Target, a tRNA(adenine(34)) deaminase from Acytosteliaceae: MNNDNNEIYFSKDIKELVGTEYGDIEKHSKFMKLALNEAKKALDEGEVPVGCVIVHNDIVIAAGSNKTNIKKNATRHAEIEALDSIYLSENASKFGGDKLLSDCKLYVTVEPCIMCAAVLQLAKINIVYFGCYNDKFGGNGSILPVHSIDCFERGHPYNCVSGVMKDQAIHLLQKFYFQENKKAPVPNKRKRIDPDQMINNQDNSSIDQPIDK

Starting design, a 71-residue minibinder: MSELEKRINKVMEKLGVNDEMLKFILVAGMIAYEDFAEELEDMDDEELEEALKEMVEDFQRLLKFLKGENQ

This is the structural model for those sequences.
Amino acid sequence: MNNDNNEIYFSKDIKELVGTEYGDIEKHSKFMKLALNEAKKALDEGEVPVGCVIVHNDIVIAAGSNKTNIKKNATRHAEIEALDSIYLSENASKFGGDKLLSDCKLYVTVEPCIMCAAVLQLAKINIVYFGCYNDKFGGNGSILPVHSIDCFERGHPYNCVSGVMKDQAIHLLQKFYFQENKKAPVPNKRKRIDPDQMINNQDNSSIDQPIDK
Amino acid sequence: MSELEKRINKVMEKLGVNDEMLKFILVAGMIAYEDFAEELEDMDDEELEEALKEMVEDFQRLLKFLKGENQ
């Protein structure tokens, strides 16, 4: 329960916050550019192009890019990769203890999904800045406001600011989905059916069902 | 349906993951990407358990740190 009683844990576009520390477009774009570089690495590796940096006192202390395909592990989102680089390395002691990341800001190119939003609460992240929304799985407001719900005994809800270099984040996603579309009908996804049997069974066109709009 | 979700939850309980919030977090992350969810659906129960074991172990190491739990 927060003691300030109302929704002190907001989710707002950075343009709505101009004039506050949260709306310093120049500063936050500087760090978001670093997250976008991580997203470009993900794109070059055939991953959904999501990138992330974690910042303490204006110093980047961690970076991550989406690794779900390379590591064959659905939990390896950019945010989780960045957290691992802190907590599963020799740097863990620097940001451990009860306060964890309470003095840290996270910049990620796409709204954290529900899983990552919950993990960021547990990590006690101070605030999250993101580029574009994740309409399908977003946990900072699109599907569920996991960032603002006090649902963990040890966790800490957090504020989030959207729209930081949004167009660049969207552009990378569009490039990824364009590449996927060129490959989607490719799926010579192994022929499960002998060619002779395919004549009796005309379900071929539905195997590559409509591309999600 | 949520048949994959039920199978994943059953395997996670077998692996010792009984915390309902942790299960929710892991399931949400696993099904967030359509291509990966399809891969999991094609696995039999042993393949699914093997795949989830690695993910659970990786994630539990991080969560031990975040929760301050021993183990």
């Amino acid at each position: 329960m927060n003691n300030d009683n109302n929704e002190i844990y907001f989710s707002k576009d950075i343009k709505e916050l101009v004039g506050t520390e949260y709306g310093d477009i120049e500063k936050h774009s500087k760090f978001m550019k670093l997250a976008l570089n991580e997203a470009k690495k993900a794109l070059d590796e055939g991953e959904v192009p999501v990138g992330c940096v974690i910042v303490h006192n204006d110093i980047v202390i961690a970076a991550g890019s989406n690794k779900t395909n390379i590591k064959k592990n659905a939990t390896r989102h950019a945010e989780i990769e960045a957290l691992d680089s802190i907590y599963l390395s020799e740097n863990a002691s620097k940001f451990g203890g009860d306060k964890l990341l309470s003095d840290c800001k996270l910049y990620v190119t796409v709204e954290p999904c529900i899983m990552c939003a919950a993990v960021l609460q547990l990590a006690k992240i101070n605030i999250v800045y993101f580029g574009c929304y994740n309409d399908k799985f977003g946990g900072n407001g699109s599907i569920l406001p996991v960032h603002s719900i006090d649902c963990f005994e040890r966790g800490h809800p957090y504020n989030c600011v959207s729209g930081v270099m949004k167009d660049q984040a969207i552009h990378l996603l569009q490039k990824f989905y364009f590449q996927e579309n060129k490959k989607a009908p490719v799926p010579n996804k192994r022929k499960r059916i002998d060619p002779d049997q395919m004549i009796n069974n005309q379900d071929n066109s539905s195997i590559d069902q409509p591309i999600d709009k | 349906m949520s048949e994959l979700e039920k199978r994943i939850n059953k395997v996670m309980e077998k692996l010792g993951v009984n915390d309902e919030m942790l299960k929710f977090i892991l399931v949400a992350g696993m099904i967030a990407y359509e291509d990966f969810a399809e891969e999991l659906e094609d696995m039999d129960d042993e393949e699914l358990e093997e795949a989830l074991k690695e993910m659970v172990e990786d994630f539990q190491r991080l969560l031990k740190f975040l929760k301050g739990e021993n183990q």

The site combined a hydrophobic helical surface of the target (Ile80, Leu83, Tyr87, Ile114, Met115, Ala118, Val119, Ala123) with loops bearing Asn73, Ala74, Thr75, His77, Phe137 and Phe152. The starting binder covered it mainly with helices 2 and 4, assisted by Tyr33 in a loop and Phe36 in helix 3. Nothing was measured in a laboratory: all structures were predicted, and each effect was judged from a model's score for the interface.

The first variant combined Ile31Thr, Met55Asn and Leu66Val, and it ranked higher than the start. In helix 2, Ile31 had only grazed target Phe137, and Thr31 had no stable contact. In helix 4, Met55 had rested against target Asn73, whereas Asn55 hydrogen-bonded to Asn73 and Thr75, a plausible gain for a small amide facing a polar loop. Val66 kept leucine's contact with target Ala123, lost Tyr87 and formed a backbone hydrogen bond with Gly97. The binder also shifted, and no single replacement could be credited. All three were carried forward as the running best.

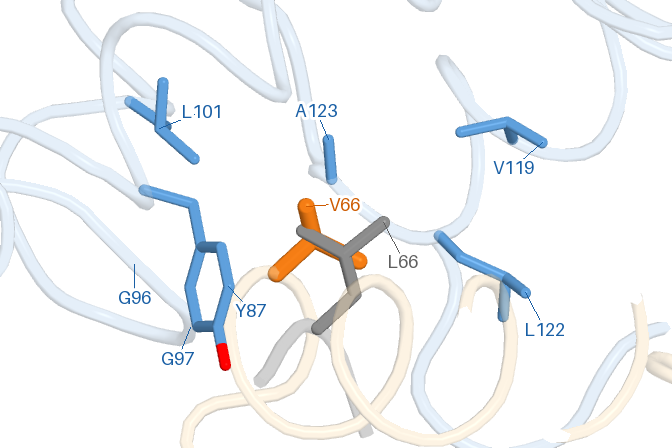
Leu66Val near target Tyr87, Gly97 and Ala123, with the old side chain in gray, the new one in orange and target residues in blue. Only one of the repeated predictions is pictured each time, with dashes for its possible hydrogen bonds; the description keeps to bonds found in a majority of the models.

Leu63Lys, in helix 4, ranked far lower than the running best. Leu63 had lain against target Leu122, and with lysine the model could not place the binder reliably. A charged group probably suited this hydrophobic contact poorly.

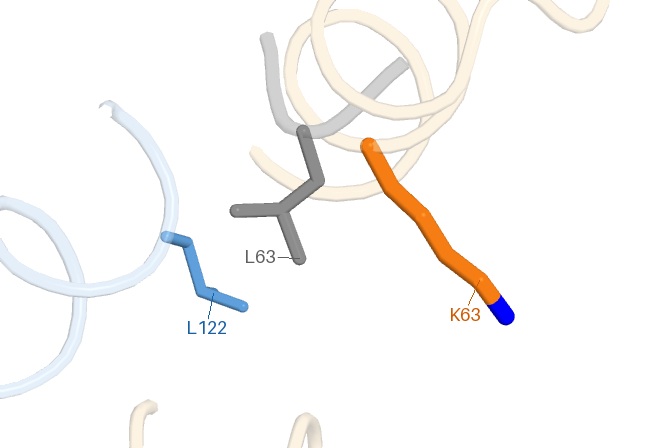
Leu63Lys beside target Leu122.

With Tyr33Phe, predicted binding was reduced. Tyr33, in the loop after helix 2, had contacted target His77 and Phe137, while phenylalanine kept only His77. The binder moved, and its helix 2 lost contacts with target Ala118, Val119 and Leu122. The hydroxyl may have helped seat the ring, although no hydrogen bond was seen to explain this.

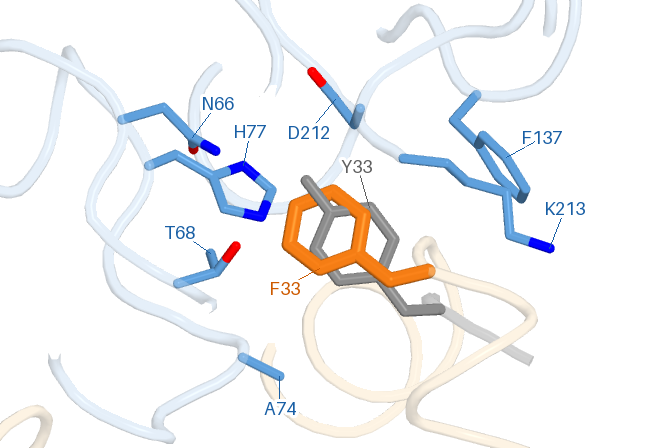
Tyr33Phe near target His77 and Phe137.

Ala32Arg, Phe36Ile and Glu69Gly together were expected to hurt greatly. Ala32 in helix 2 had sat against target Phe137, Phe36 in helix 3 had covered target Thr68, Lys72 and Ala74, and Glu69 in the binder's tail had no lasting contact. The variant had no dependable docked structure. A long charged side chain in alanine's place and the loss of a broad ring were both plausible causes, but they were not separated.

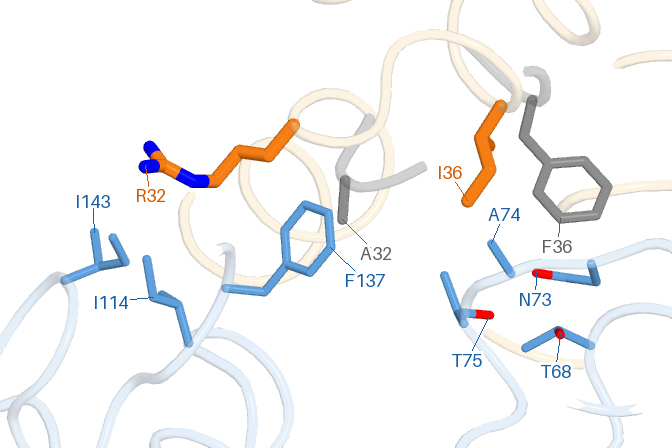
Phe36Ile and Ala32Arg near target Thr68, Ala74 and Phe137.

Phe59Tyr, in helix 4, left predicted binding unchanged. Phe59 had packed against target Thr75, Ile80 and Met115. Tyrosine exchanged Thr75 for Val119 and hydrogen-bonded to the backbone of Met115, while the binder shifted. The pocket apparently accepted either aromatic ring, with no net benefit from the added bond. Phe59 was retained.

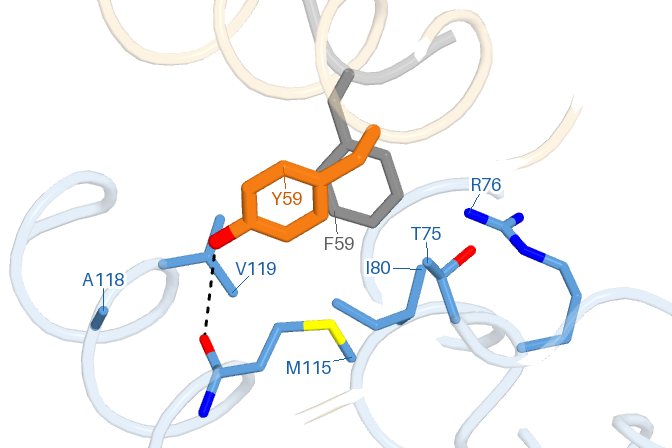
Phe59Tyr among target Thr75, Ile80, Met115 and Val119.

Lys67Tyr was inferior by the score. At the end of helix 4, Lys67 had only brushed target Gly97 and Arg154, yet the tyrosine variant could not be docked with confidence. Those marginal contacts did not explain the result.

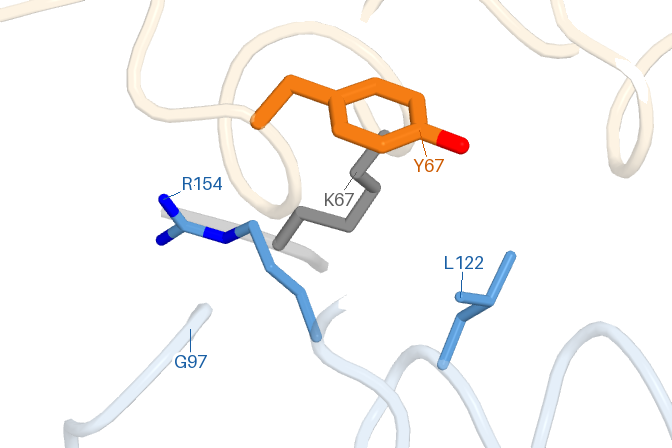
Lys67Tyr laid onto the earlier design's pose, near target Gly97, Leu122 and Arg154.

Phe24Ile ranked about level with the running best. Phe24 in helix 2 had contacted target Ile114 and Ala118, whereas the shorter isoleucine had no consistent partner. As the binder moved, its Gly29 formed a backbone hydrogen bond to target His77, and its Met30 and Tyr33 reached Ala74 and Val48. These gains may have offset the missing ring. The replacement was not kept.

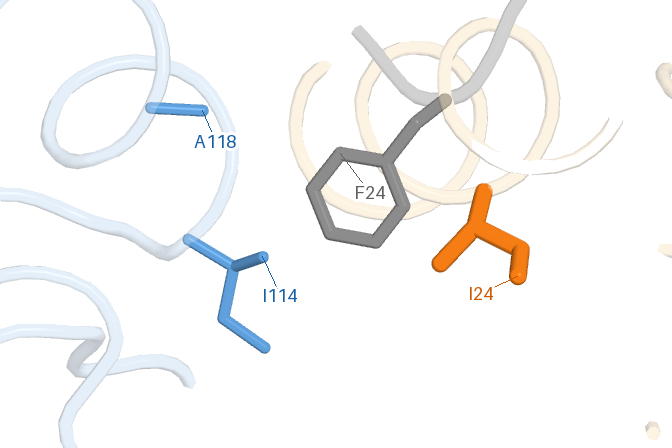
Phe24Ile beside target Ile114 and Ala118.

For the combination of Gly29Ser, Tyr33Asp and Arg61Val, predicted affinity was lower. Gly29 in helix 2 had lightly touched target Ala74, Thr75 and Met115, and serine settled against Met115. Valine at 61, in helix 4, contacted target Tyr87 as arginine had. Asp33 lost both of tyrosine's partners, target His77 and Phe137, and in the shifted complex binder Phe24 left Ile114 and Ala118. Given the earlier phenylalanine result, removing Tyr33 was the likeliest cause, though it was not isolated here.

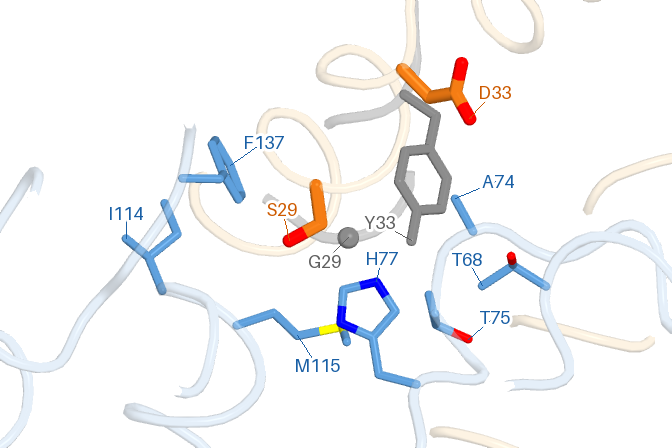
Tyr33Asp and Gly29Ser near target His77, Met115 and Phe137.

Phe59Leu was expected to hurt. The contacts of Phe59 with target Thr75, Ile80 and Met115 gave way to a glancing contact with Val119. Since tyrosine had been tolerated, hydrophobicity alone seemed insufficient: the position probably needed the reach and flat face of an aromatic ring.

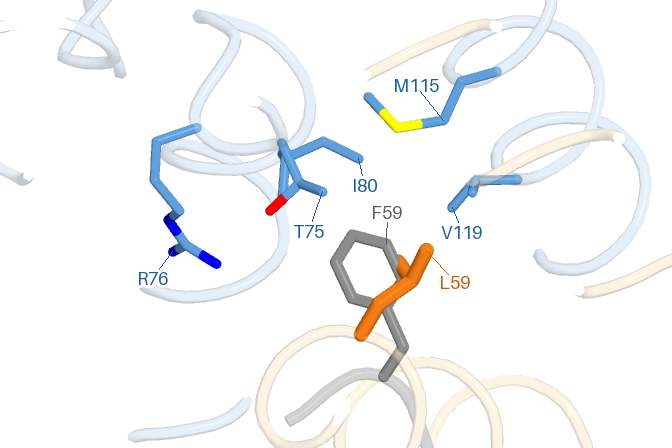
Leu replacing Phe59 among target Thr75, Ile80, Met115 and Val119.

Leu62Phe ranked far higher. Leu62 in helix 4 had packed against target Ile80 and Leu83. Phenylalanine kept both and added Asp84, Tyr87 and Val119, suggesting that leucine had underfilled the groove between these two target helices. The binder also resettled. Its Phe24 reached target Leu144, Met30 reached Ala74 and the Gly29 backbone bonded to His77, while helix 2 gave up some contacts with Ala118, Val119 and Leu122. This variant became the running best.

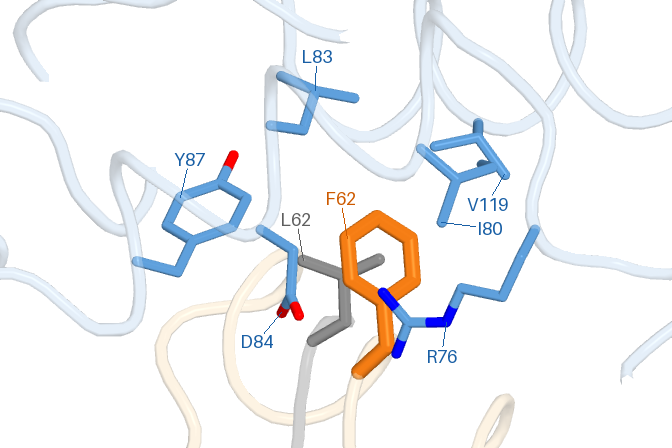
Leu62Phe among target Ile80, Leu83, Asp84, Tyr87 and Val119.

With Phe65Arg, predicted binding was improved. Phe65, about one turn further along helix 4, had lain on target Tyr87 and Leu88. Arginine preserved both contacts and added a salt bridge to Asp84. Its long aliphatic stem could plausibly stand in for the ring while its charged tip paired with the acid, evidently outweighing the nearby positive charge of target Arg76. Arg65 joined the running best.

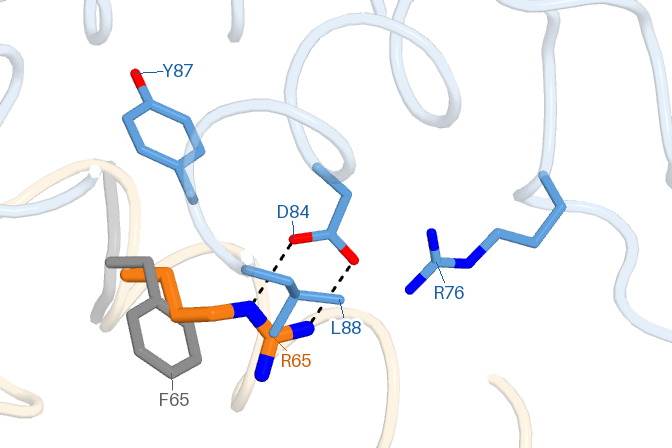
Phe65Arg near target Arg76, Asp84, Tyr87 and Leu88.

The variant carrying Glu38Ser, Arg65Phe and Val66Ile ranked lower. Position 38 in helix 3 had no persistent target contact with either residue, and Ile66 touched the same target residues as valine, Tyr87, Leu122 and Ala123. Restoring Phe65 removed the salt bridge to target Asp84 and the contact with Leu88, leaving only Tyr87. That reversal was the probable cause, in agreement with the preceding single replacement.

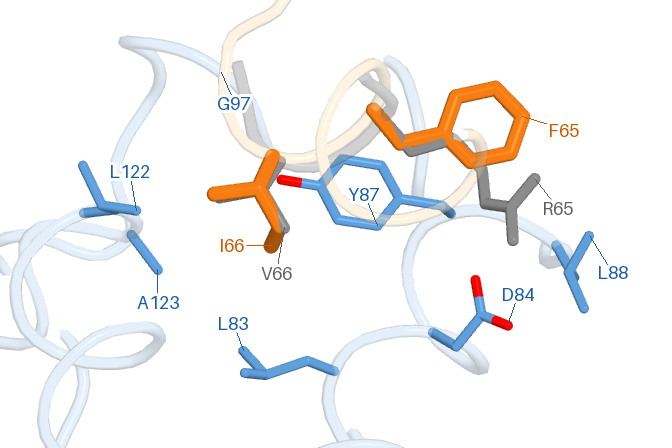
Val66Ile and Arg65Phe near target Asp84, Tyr87, Leu88, Leu122 and Ala123.

Asp42Glu, Asn55Glu and Phe62Trp together were far inferior by the score. Position 42 in helix 3 made no regular contact before or after. Asn55 had hydrogen-bonded to the backbone of target Lys72 and Ala74, and glutamate kept only the Ala74 bond while still touching Asn73. Trp62 retained most of phenylalanine's partners and hydrogen-bonded to target Asp84 but lost Tyr87, and binder Phe59 lost Thr75. Tryptophan may have been too bulky for the groove, or glutamate, which lacks asparagine's side-chain donor, may have suited the loop poorly. The variant could not distinguish these explanations.

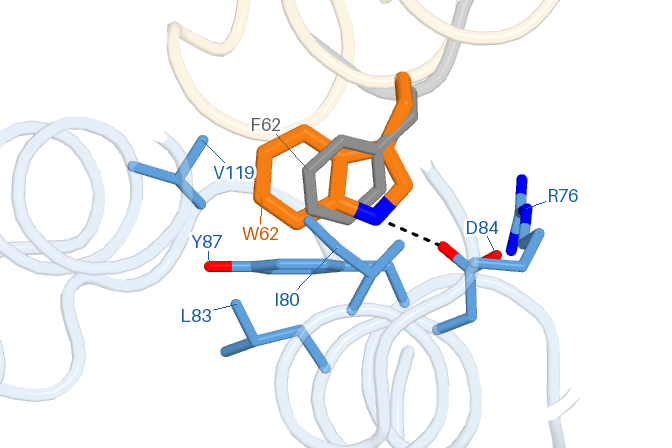
Phe62Trp among target Ile80, Leu83, Asp84, Tyr87 and Val119.

Met21Asn made no appreciable difference to predicted affinity. Met21 in helix 2 had rested on target Phe152, whereas asparagine only skimmed Cys151. This peripheral hydrophobic contact seemed to contribute little. Met21 stayed in the running best.

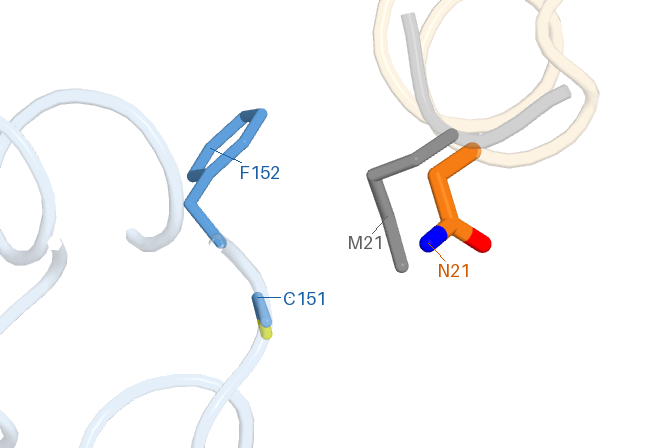
Met21Asn beside target Cys151 and Phe152.

Ile25Val also ranked about the same as the running best. Ile25 in helix 2 had contacted target Met115, Ala118 and Phe152, and valine, one carbon smaller, lost only Ala118. Either branched hydrophobic residue appeared adequate, and isoleucine was retained.

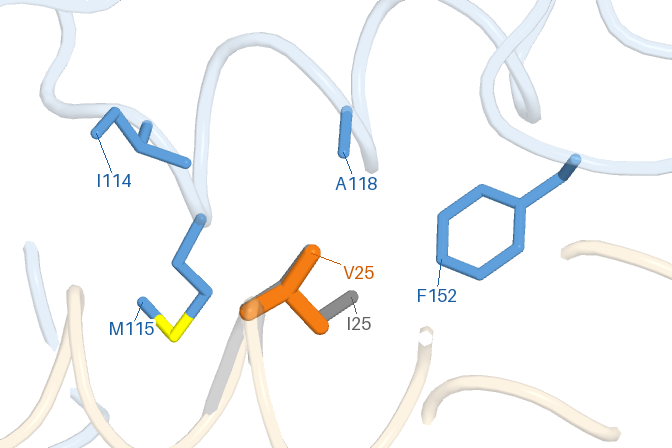
Ile25Val near target Met115, Ala118 and Phe152.

With Lys67Leu, predicted binding was unchanged. Lys67 had no stable contact in the running best. Leucine packed against target Leu122 and Arg154 and made a backbone hydrogen bond to Arg154, with which binder Glu69 also formed a salt bridge. Extra contacts at this edge thus brought no evident benefit, and they did not reveal why leucine was tolerated where tyrosine had not been. The replacement was not carried forward.

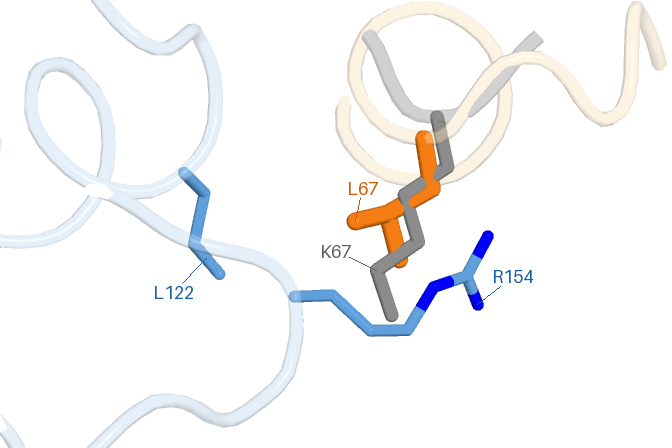
Lys67Leu beside target Leu122 and Arg154.

Gly68Pro was expected neither to help nor to hurt. In the loop after helix 4, neither residue held a contact with the target, although neighbouring binder Lys67 came to rest on target Arg154. Restricting the backbone here seemed to matter little, and Gly68 remained.

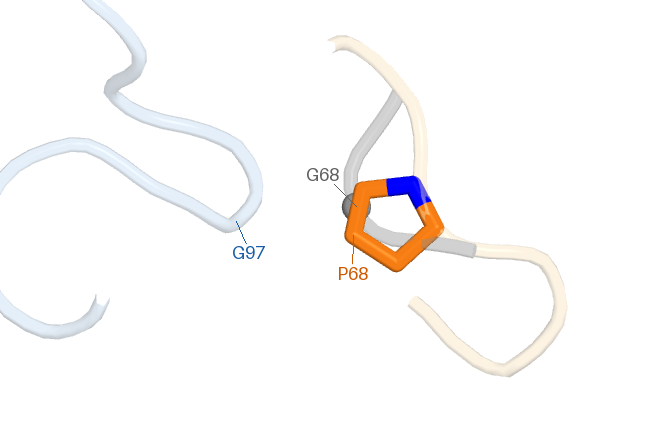
Gly68Pro near target Gly97.

For Ala28Val, predicted affinity was lower. Ala28 in helix 2 had sat against target Ile114, and valine touched both Ile114 and Phe137. The added contact did not account for the decline, though a β-branched side chain may have crowded a close approach or suited the helix less well than alanine. Ala28 was kept.

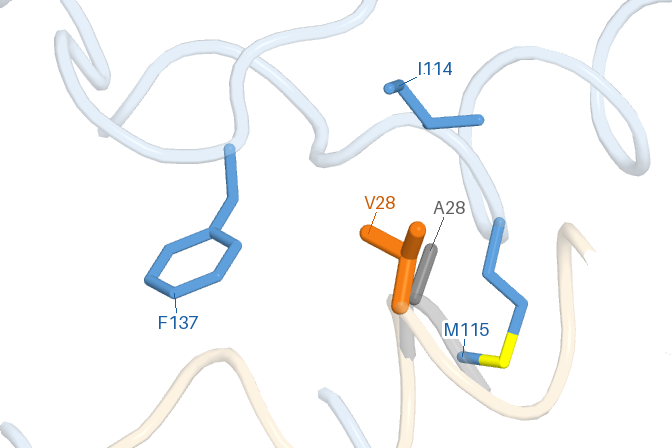
Ala28Val near target Ile114, Met115 and Phe137.

The best design overall carried Ile31Thr, Met55Asn, Leu62Phe, Phe65Arg and Leu66Val. It ranked far higher than the start, and its interface was predicted with confidence.

Final design: MSELEKRINKVMEKLGVNDEMLKFILVAGMTAYEDFAEELEDMDDEELEEALKENVEDFQRFLKRVKGENQ

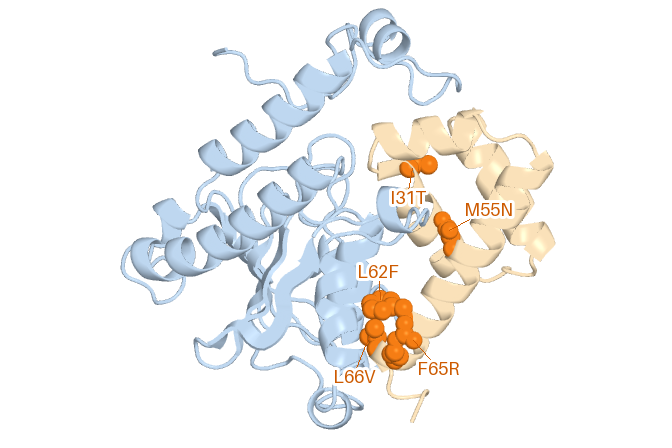
The whole final complex, with the target in pale blue, the binder in pale orange and the side chains that differ from the start as orange spheres.

For this target, the predictions favored an aromatic core on binder helix 4. Position 59 did best with phenylalanine or tyrosine against target Met115 and its neighbours, and position 62 with phenylalanine spanning Ile80, Leu83, Asp84, Tyr87 and Val119. Leucine was inferior by the score at both. Beside this core, arginine was favored at 65, where it could cover target Tyr87 and Leu88 while pairing with Asp84. Asn55, bonded to the backbone of the target's Lys72–Ala74 loop, and Val66, against Tyr87, Leu122 and Ala123, belonged to the best design but were never tested alone.

Across the rest of the interface, the predictions favored tyrosine at 33 beside target His77 and a small alanine at 28 against Ile114, with isoleucine or valine serving at 25. Binder positions 21, 24 and 68 each tolerated the replacement tried, and extra contacts from 67 brought no gain. The changes to avoid were lysine at 63, tyrosine at 67, valine at 28 and loss of Tyr33. Arg32, Ile36, Glu55 and Trp62 warranted caution, since each appeared only in a combination that ranked far lower.